Minibinder designs against ribonuclease VapC from Acidobacteriota

Target sequence: MAEHAEVLVDSSVWVDYFNGEDEAVERLNFLIHGARILVCGQIRQEVLQGSRDEKAFAKVEKQMALWESIPEEPADFTEAAHLFARLRWKGMTIPPSDCLIAAVAIRKNLLLYTSDADFDEIPRLRRYKP

Starting binder sequence: QLIFFRQKGLSPEELIKAVKAKLKKLLKIFLIQFDLIMDNLEKKGASKKEIRKKKKRFLRFFKKFFTKFFRKFLRQFYARQ

This is the structural model for those sequences.
């Protein structure tokens, strides 16, 4: 079942993976075995900007370049704004960047793999459960 | 995708070429991952024992992954006969 999955892997997972956290390494490497792994521009920026130094930045950039990119579209920004606004109208605030990531996942009908609980509040967002 | 060779109509030569390309990509992914993990351990001041433990764990995973990769290649290759 997971072997046919198309999974958008969020920066929270990438960070743990590159830090060598045992569970994150095992779970993501299992996913590499059988799934289509994707990243969008917002995720790429978040992973890279978290690098501790230039050496780490360069290595992370090399690995991130190996994964298939889903470019953001103008409609993703509109949908992200709508998601943010609707949650705010209900008294909930989540980062605008998370709304953008969710919008991409919804548009492309992808499972989002994240350890960030903020995404639990977003309707229509499908989650990858390890 | 990376593990399953799903393209139909490939000649044996084309299949071998596709497998070589995918193998090269996977090796690059895991070598960069290994380098990043070792760099992070070094920066944390990890003990020699902890470093050896992580290396053994990575090598065990590496062998298991590529054993499964190769097994699936052989199945697909012989299914085309």
């Amino acid at each position: 079942m997971a072997e046919h999955a198309e999974v958008l892997v969020d920066s929270s997972v990438w960070v743990d993976y590159f830090n060598g956290e045992d569970e994150a390494v095992e779970r993501l490497n299992f996913l590499i075995h059988g799934a289509r792994i994707l990243v969008c521009g917002q995720i790429r920026q978040e992973v890279l900007q978290g690098s501790r130094d230039e050496k780490a930045f360069a290595k992370v950039e090399k690995q991130m370049a190996l994964w298939e990119s889903i470019p953001e579209e103008p409609a993703d920004f509109t949908e992200a704004a709508h998601l943010f606004a609707r949650l705010r109208w209900k008294g909930m605030t989540i980062p605008p960047s998370d709304c953008l990531i969710a919008a991409v996942a919804i548009r492309k009908n992808l499972l989002l793999y994240t350890s960030d609980a903020d995404f639990d509040e977003i309707p229509r967002l499908r989650r990858y459960k390890p | 995708q990376l593990i399953f060779f799903r393209q139909k109509g490939l000649s044996p030569e084309e299949l071998i070429k596709a497998v070589k390309a995918k193998l090269k990509k996977l090796l690059k992914i895991f070598l960069i991952q290994f380098d990043l993990i070792m760099d992070n351990l070094e920066k944390k001041g990890a003990s020699k024992k902890e470093i050896r433990k992580k290396k053994k764990r990575f090598l065990r995973f590496f062998k298991k992954f590529f054993t499964k990769f190769f097994r699936k290649f052989l199945r697909q290759f012989y299914a085309r006969q």

All structures and binding effects described here were computed, and none were measured.

Design 1. F4→L, computed against the starting binder, was flat for binding. Binder position 4 lay in a loop and made no lasting contact with the target as either phenylalanine or leucine, so the smaller side chain apparently had little to lose. The starting binder remained the running best.

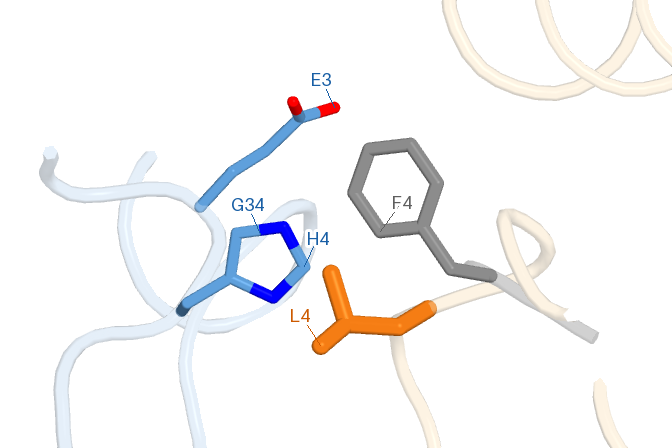
F4→L beside target E3, H4 and G34, with the old side chain in gray, the new one in orange and target residues in blue. These views use one predicted model apiece and draw its polar contacts as dashes; the text goes by what most predictions agree on, which may be fewer bonds.

Design 2. With K43→A + F65→Y, the binder was predicted to bind worse. In the running best, K43 on the first helix formed a salt bridge with target D53, and F65 on the second lay against target I32 and H33. Alanine cannot pair with an acid, and tyrosine adds a polar hydroxyl, but the new complex was too uncertain to show which mattered. Neither edit was kept.

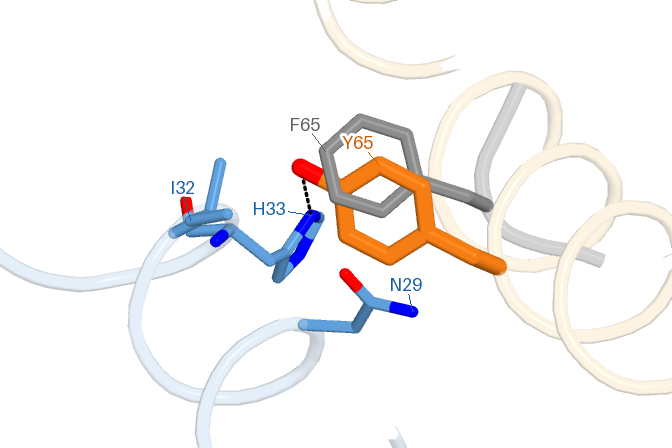
F65→Y with target N29, I32 and H33.

Design 3. Q1→M + F5→Q + F65→Y weakened predicted binding and was set aside. Of the binder's loop residues, Q1 had only grazed target A35 and F5 had no regular partner, leaving F65 as the one with a real interface role. Tyrosine was thus a suspect again, although the design could not be placed reliably on the target and no edit was isolated.

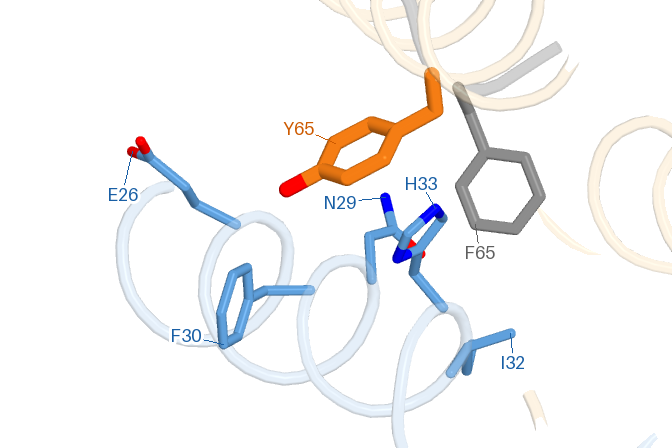
F65→Y with target E26, N29, F30, I32 and H33.

Design 4. Against the running best, F5→Q + K25→W + I37→V was computed to be positive for binding. On the binder's first helix, W25 kept the lysine's hydrogen bond and side-chain contact with target L66 and also reached target W67, a nonpolar surface well suited to an indole ring. Binder Q5 met target H4, while V37 stayed against target G20 as isoleucine had. Binder Q33 and F65 gained backbone-mediated hydrogen bonds to target Y17 and H33, respectively. The credit could not be divided, and all three edits entered the new running best.

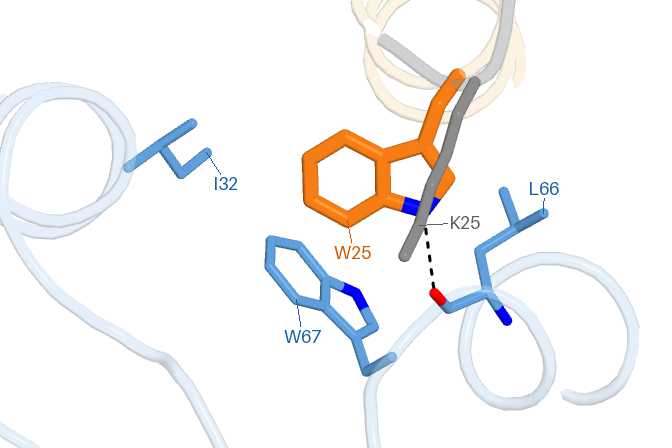
K25→W with target I32, L66 and W67.

Design 5. As for K43→N, the binder ended up binding worse in the prediction. Asparagine rested against target R52 but lacked the lysine's salt bridge to target D53. Binder F61 and F65 also slipped away from target D22 and N29, respectively. This lone edit suggested that a long, positively charged side chain at position 43 helped hold the binder in place, and the lysine stayed.

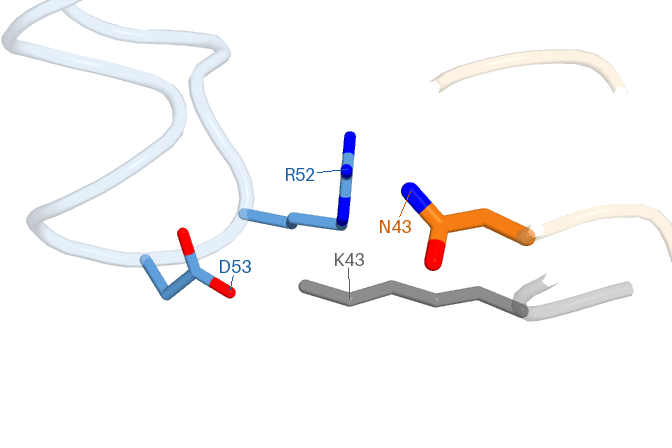
K43→N with target R52 and D53.

Design 6. The predicted consequence of F30→Y + N40→G + K55→R was weaker binding. Binder F30, on the first helix, had fitted against target N29 and I32; tyrosine held neither, perhaps because its hydroxyl was awkward there. Binder position 40 only brushed the target before and after, though glycine tends to destabilize a helix, and position 55 had no lasting contact either way. Binder W25 gained target I32, but the edits were dropped.

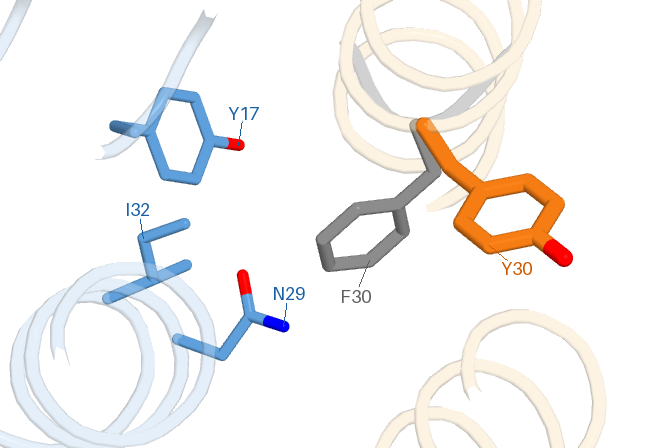
F30→Y with target Y17, N29 and I32.

Design 7. L36→I came out positive for computed binding relative to the running best. In the binder's first helix, isoleucine retained the leucine's contacts with target F18, K59 and V60 and added target Q63. Nearby, binder V37 reached target F18 and N19, and binder N40 hydrogen-bonded to the backbone of target F18, although binder F61 lost target D22. The two side chains are equally large and similarly nonpolar, so the gain probably came from shape, with the different branching seating the helix better. This became the running best.

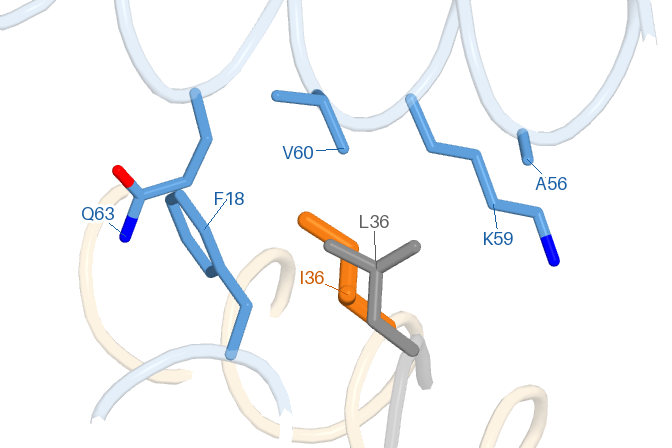
L36→I with target F18, A56, K59, V60 and Q63.

Design 8. With L26→F + K28→E, the modelled binder ended up binding worse. Both edits lay on the first helix: F26 made fuller contact with target I32 than leucine had, and E28 leaned on target L66 as lysine had. On the second helix, binder R57 gained a salt bridge to target E26, F61 moved from target V25 to N29, and F65 lost target N29. These mixed changes offered no clear explanation, and the pair was discarded.

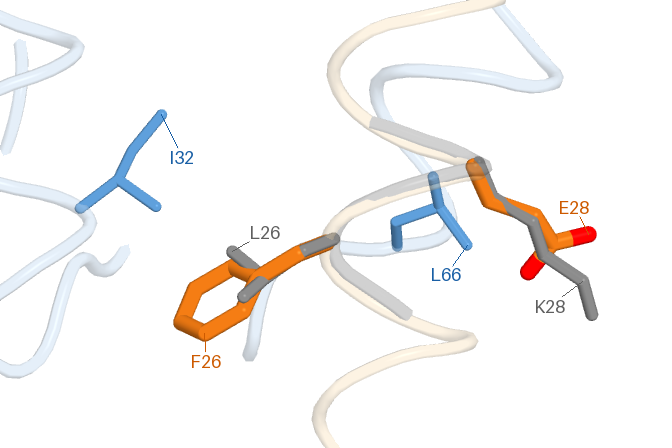
L26→F + K28→E with target I32 and L66.

Design 9. V37→P + N40→Q greatly weakened predicted binding. Binder V37 had covered target F18, N19 and G20, and binder N40 had bonded to the backbone of target F18. Proline lacks the amide hydrogen that a helix needs and may have distorted this stretch, while the longer glutamine may have been a poor fit for the hydrogen bond. No trustworthy pose emerged to test either idea, and the running best stood.

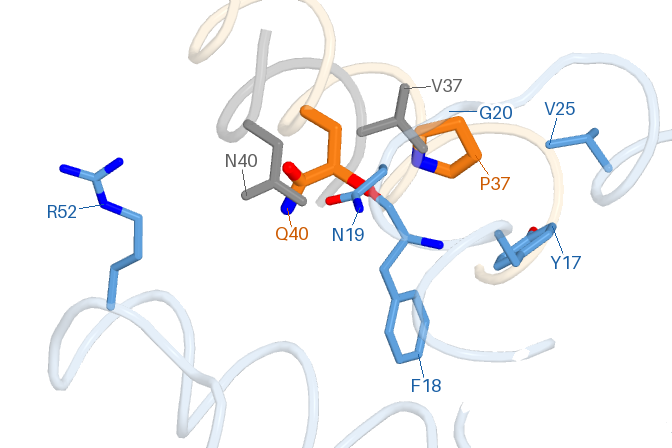
V37→P + N40→Q with target Y17, F18, N19, G20, V25 and R52.

Design 10. Compared with the running best, N40→H + K43→M + F65→Y was computed as negative for binding. Binder H40 touched target N19 but gave up the hydrogen bond to target F18. Binder M43 escaped the lysine's like-charge encounter with target R52, yet lost the salt bridge to target D53. Binder Y65 held target H33 but no longer N29 or I32, and binder Q5, F30 and V37 also shed contacts. Any of the edits could have contributed, and none was retained.

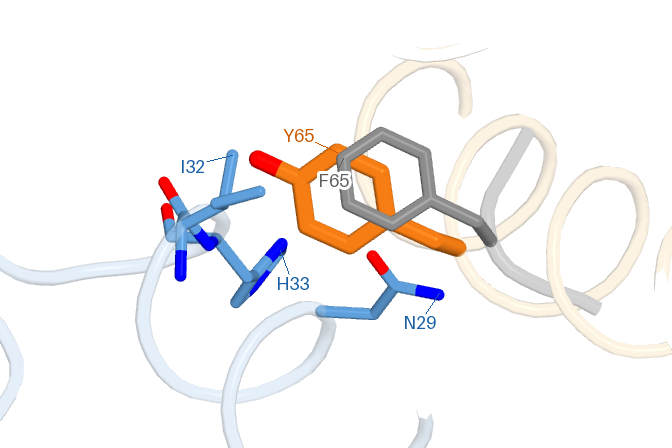
F65→Y with target N29, I32 and H33.

Design 11. As for F30→T + Q33→V + N40→T, the binder was expected to bind far worse. The edits removed the ring that met target N29 and I32, the glutamine that lay against target Y17 and F18 and bonded to the Y17 backbone, and the asparagine that bonded to target F18. Short, β-branched replacements probably lacked the reach and were less favorable in the first helix. The new binding geometry was unreliable, and the edits were abandoned.

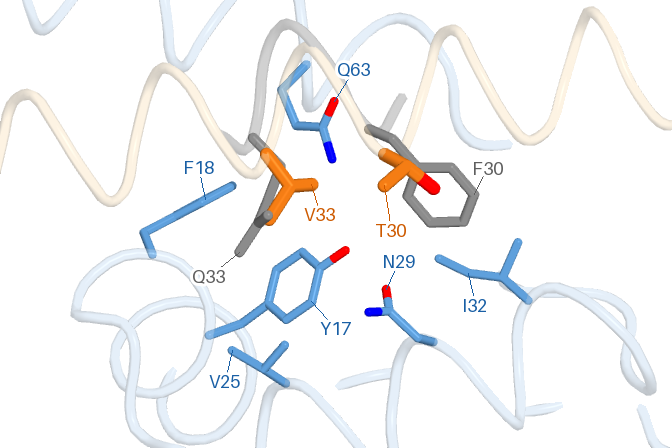
F30→T + Q33→V with target Y17, F18, V25, N29, I32 and Q63.

Design 12. The modelled consequence of D39→S + K54→E was much weaker binding. Binder D39 had only skimmed target K59, but K54, on the second helix, had hydrogen-bonded to the backbone of target G20 and formed a salt bridge with target D22. Neither replacement held the target. The binder shifted, making new contacts through I36 and F61 while I29 lost its bond to target Q63 and F30 left target N29 and I32. Reversing the charge near an aspartate was the likelier cause, though it was not isolated. Both edits were rejected.

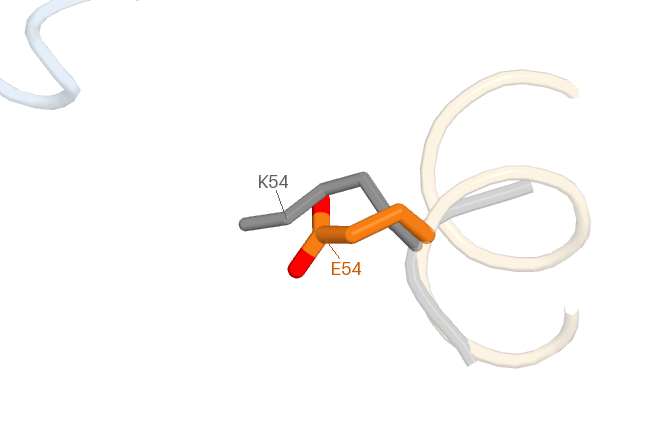
K54→E, with the old binder overlaid on the new pose and no target residue near enough to draw.

Design 13. Q1→Y + I36→F was strongly negative for computed binding versus the running best. Binder Q1 had contacted target R36 and I37 in that model, and binder I36 had nestled among target F18, K59, V60 and Q63. A site that accepted leucine and isoleucine may have been too tight for a rigid ring. With no dependable pose and two edits at once, that remained an inference, and neither went forward.

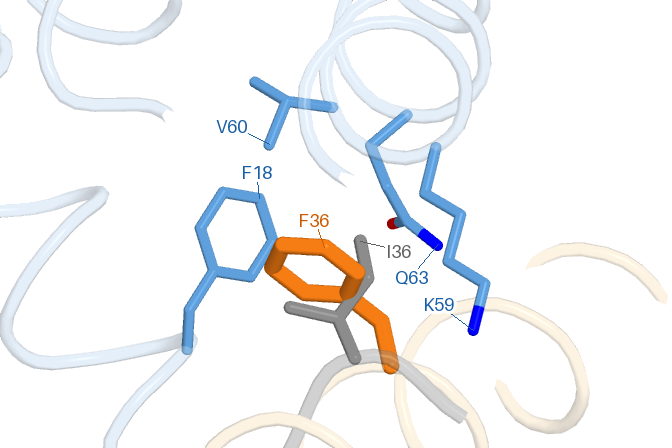
I36→F with target F18, K59, V60 and Q63.

Design 14. With L27→F + F58→L, the binder ended up with better predicted binding. Binder position 27 had no persistent target contact in either form. On the second helix, L58 settled against target V25, which phenylalanine had only grazed. Binder K54 added contact with target G20, F61 regained target D22, and K43 no longer sat close to the like charge of target R52. The smaller residue may have let the helix lie closer, although an indirect effect of F27 could not be excluded. Both edits joined the running best.

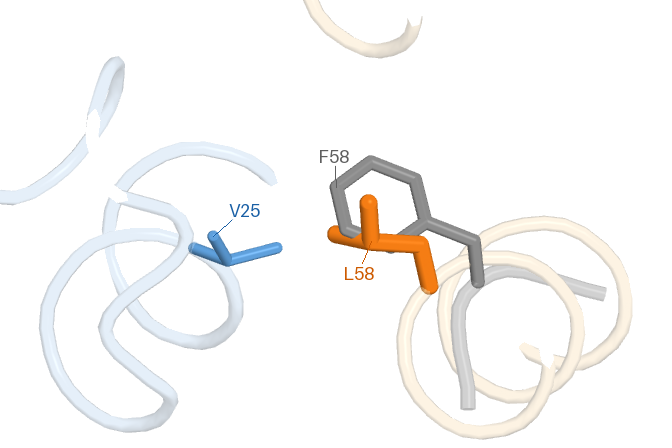
F58→L with target V25.

Design 15. Q1→M preserved predicted binding. The binder's first residue had no stable target contact in this running best, and methionine made none either. Binder K43 again approached target R52, with no evident cost. The loop end seemed indifferent to this swap of polar for nonpolar, and the edit was not adopted.

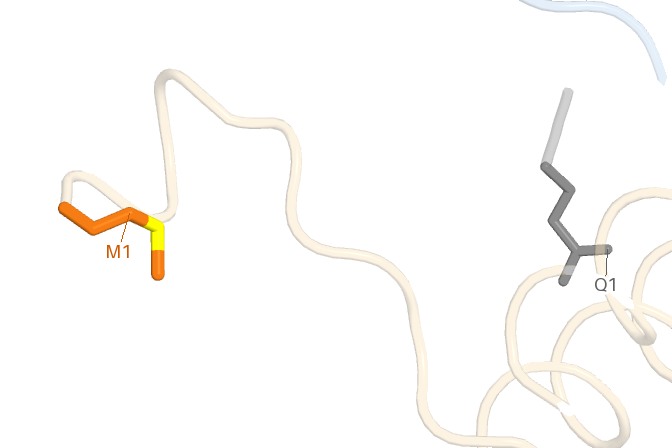
Q1→M, with the old binder superimposed on the new pose and no target residue close enough to show.

Design 16. Computed against the running best, F4→M was flat for binding. Binder F4 had by now come to rest on target H4, and the flexible methionine did not maintain that contact. The loop contact therefore appeared to be worth little, and the running best was unchanged.

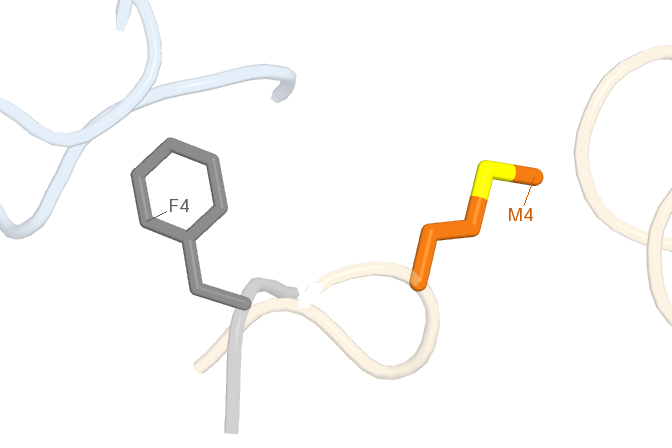
F4→M, with the old binder laid over the new pose and no target residue within drawing range.

Design 17. As for F4→Y, the binder was predicted to bind about as well as before. Tyrosine kept an aromatic ring but also let go of target H4. Together with leucine and methionine, it suggested that binder position 4 was tolerant. The edit was not carried forward.

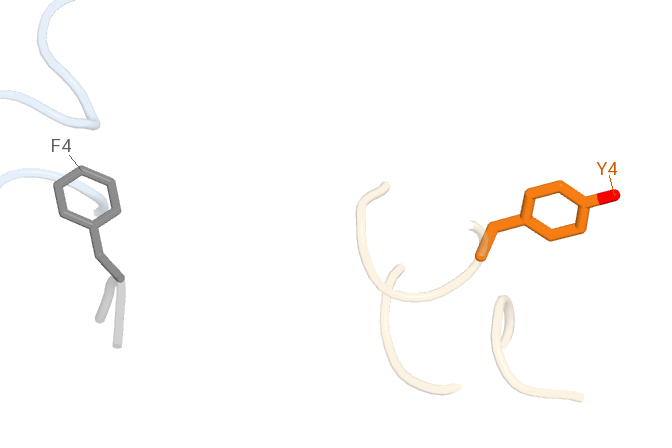
F4→Y, with the old binder overlaid on the new pose and no target residue near enough to appear.

Design 18. The consequence of F61→I + F65→Y was roughly preserved binding in the model. On the second helix, I61 kept target V25 and traded target D22 and E26 for N29. Binder Y65 hydrogen-bonded to target E26 and lay against target E26, N29, F30 and H33, giving up target I32 and the backbone bond to H33. Binder W25, L26 and I29 gained contacts around target I32 and H33, while binder F30 and K68 lost theirs. Tyrosine was thus tolerable in this setting, perhaps because the smaller neighbor made room for it. The running best stayed.

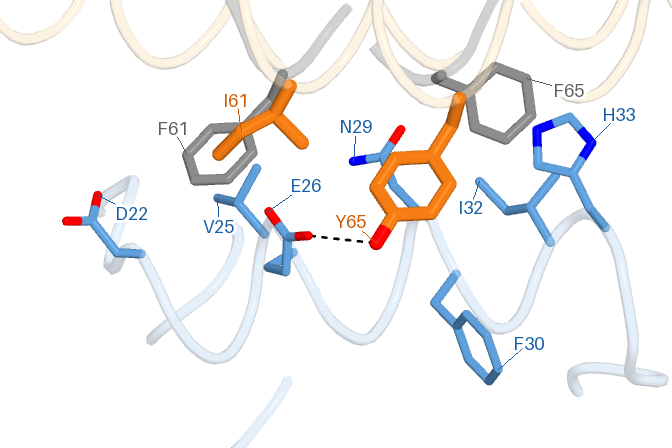
F61→I + F65→Y with target D22, V25, E26, N29, F30, I32 and H33.

Design 19. Against the running best, F4→Y + K54→M + K68→L was computed to be sharply negative for binding. Binder M54 still touched target G20 but could make neither the hydrogen bond to it nor the salt bridge to target D22. Binder L68 lost target H33, Y4 lost target H4, and I29 lost its bond to target Q63. Since F4→Y alone had been neutral, the lysine edits were the probable cause, and the large drop in design 12 also pointed toward position 54. None of the edits was kept.

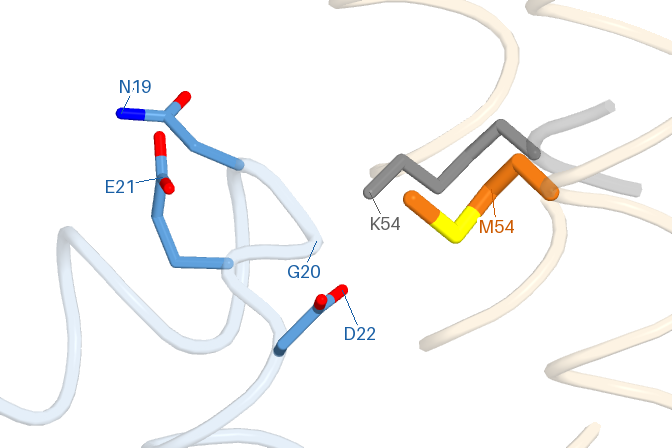
K54→M with target N19, G20, E21 and D22.

The best binder overall was design 14, which carried F5→Q + K25→W + L27→F + L36→I + I37→V + F58→L. It had a confidently modelled interface and was predicted to bind far better than the start.

Final binder sequence: QLIFQRQKGLSPEELIKAVKAKLKWLFKIFLIQFDIVMDNLEKKGASKKEIRKKKKRLLRFFKKFFTKFFRKFLRQFYARQ

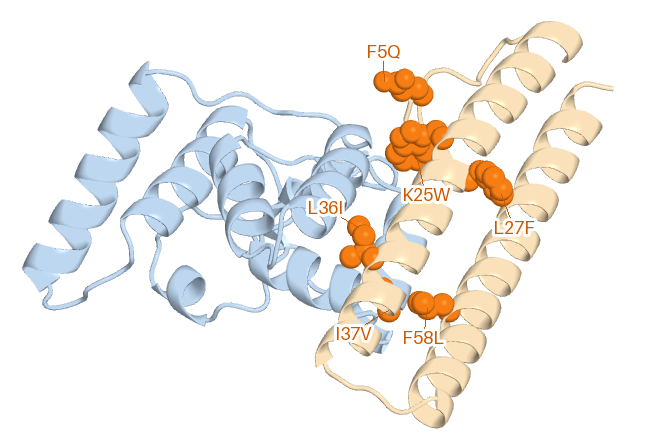
The whole final complex, with the target in pale blue, the binder in pale orange and side chains that differ from the start as orange spheres.

The predictions favored a close aliphatic fit along the binder's first helix. The clearest case was I36, set among target F18, K59, V60 and Q63, the only edit shown to help on its own. Binder V37 over target F18 to G20, W25 against target L66 and W67, and L58 against target V25 each arrived as part of an improving combination. Aromatic rings at binder positions 30, 61 and 65 covered the target helix from D22 to H33, although isoleucine at 61 with tyrosine at 65 did about as well.

Around these contacts, the predictions favored specific polar partners: lysine at binder position 43 for target D53, lysine at 54 for target D22 and G20, and the amides of binder Q33 and N40 for the backbone of target Y17 and F18. Only position 43 was tested alone, but every design that replaced one of these residues fared worse.

The predictions argued against removing or reversing those positive charges and, with the caution due to combined edits, against a ring at binder position 36, proline at 37, short β-branched residues at 30, 33 and 40, and tyrosine at 65 while F61 remained. Edits confined to binder loop positions 1 and 4 made little difference.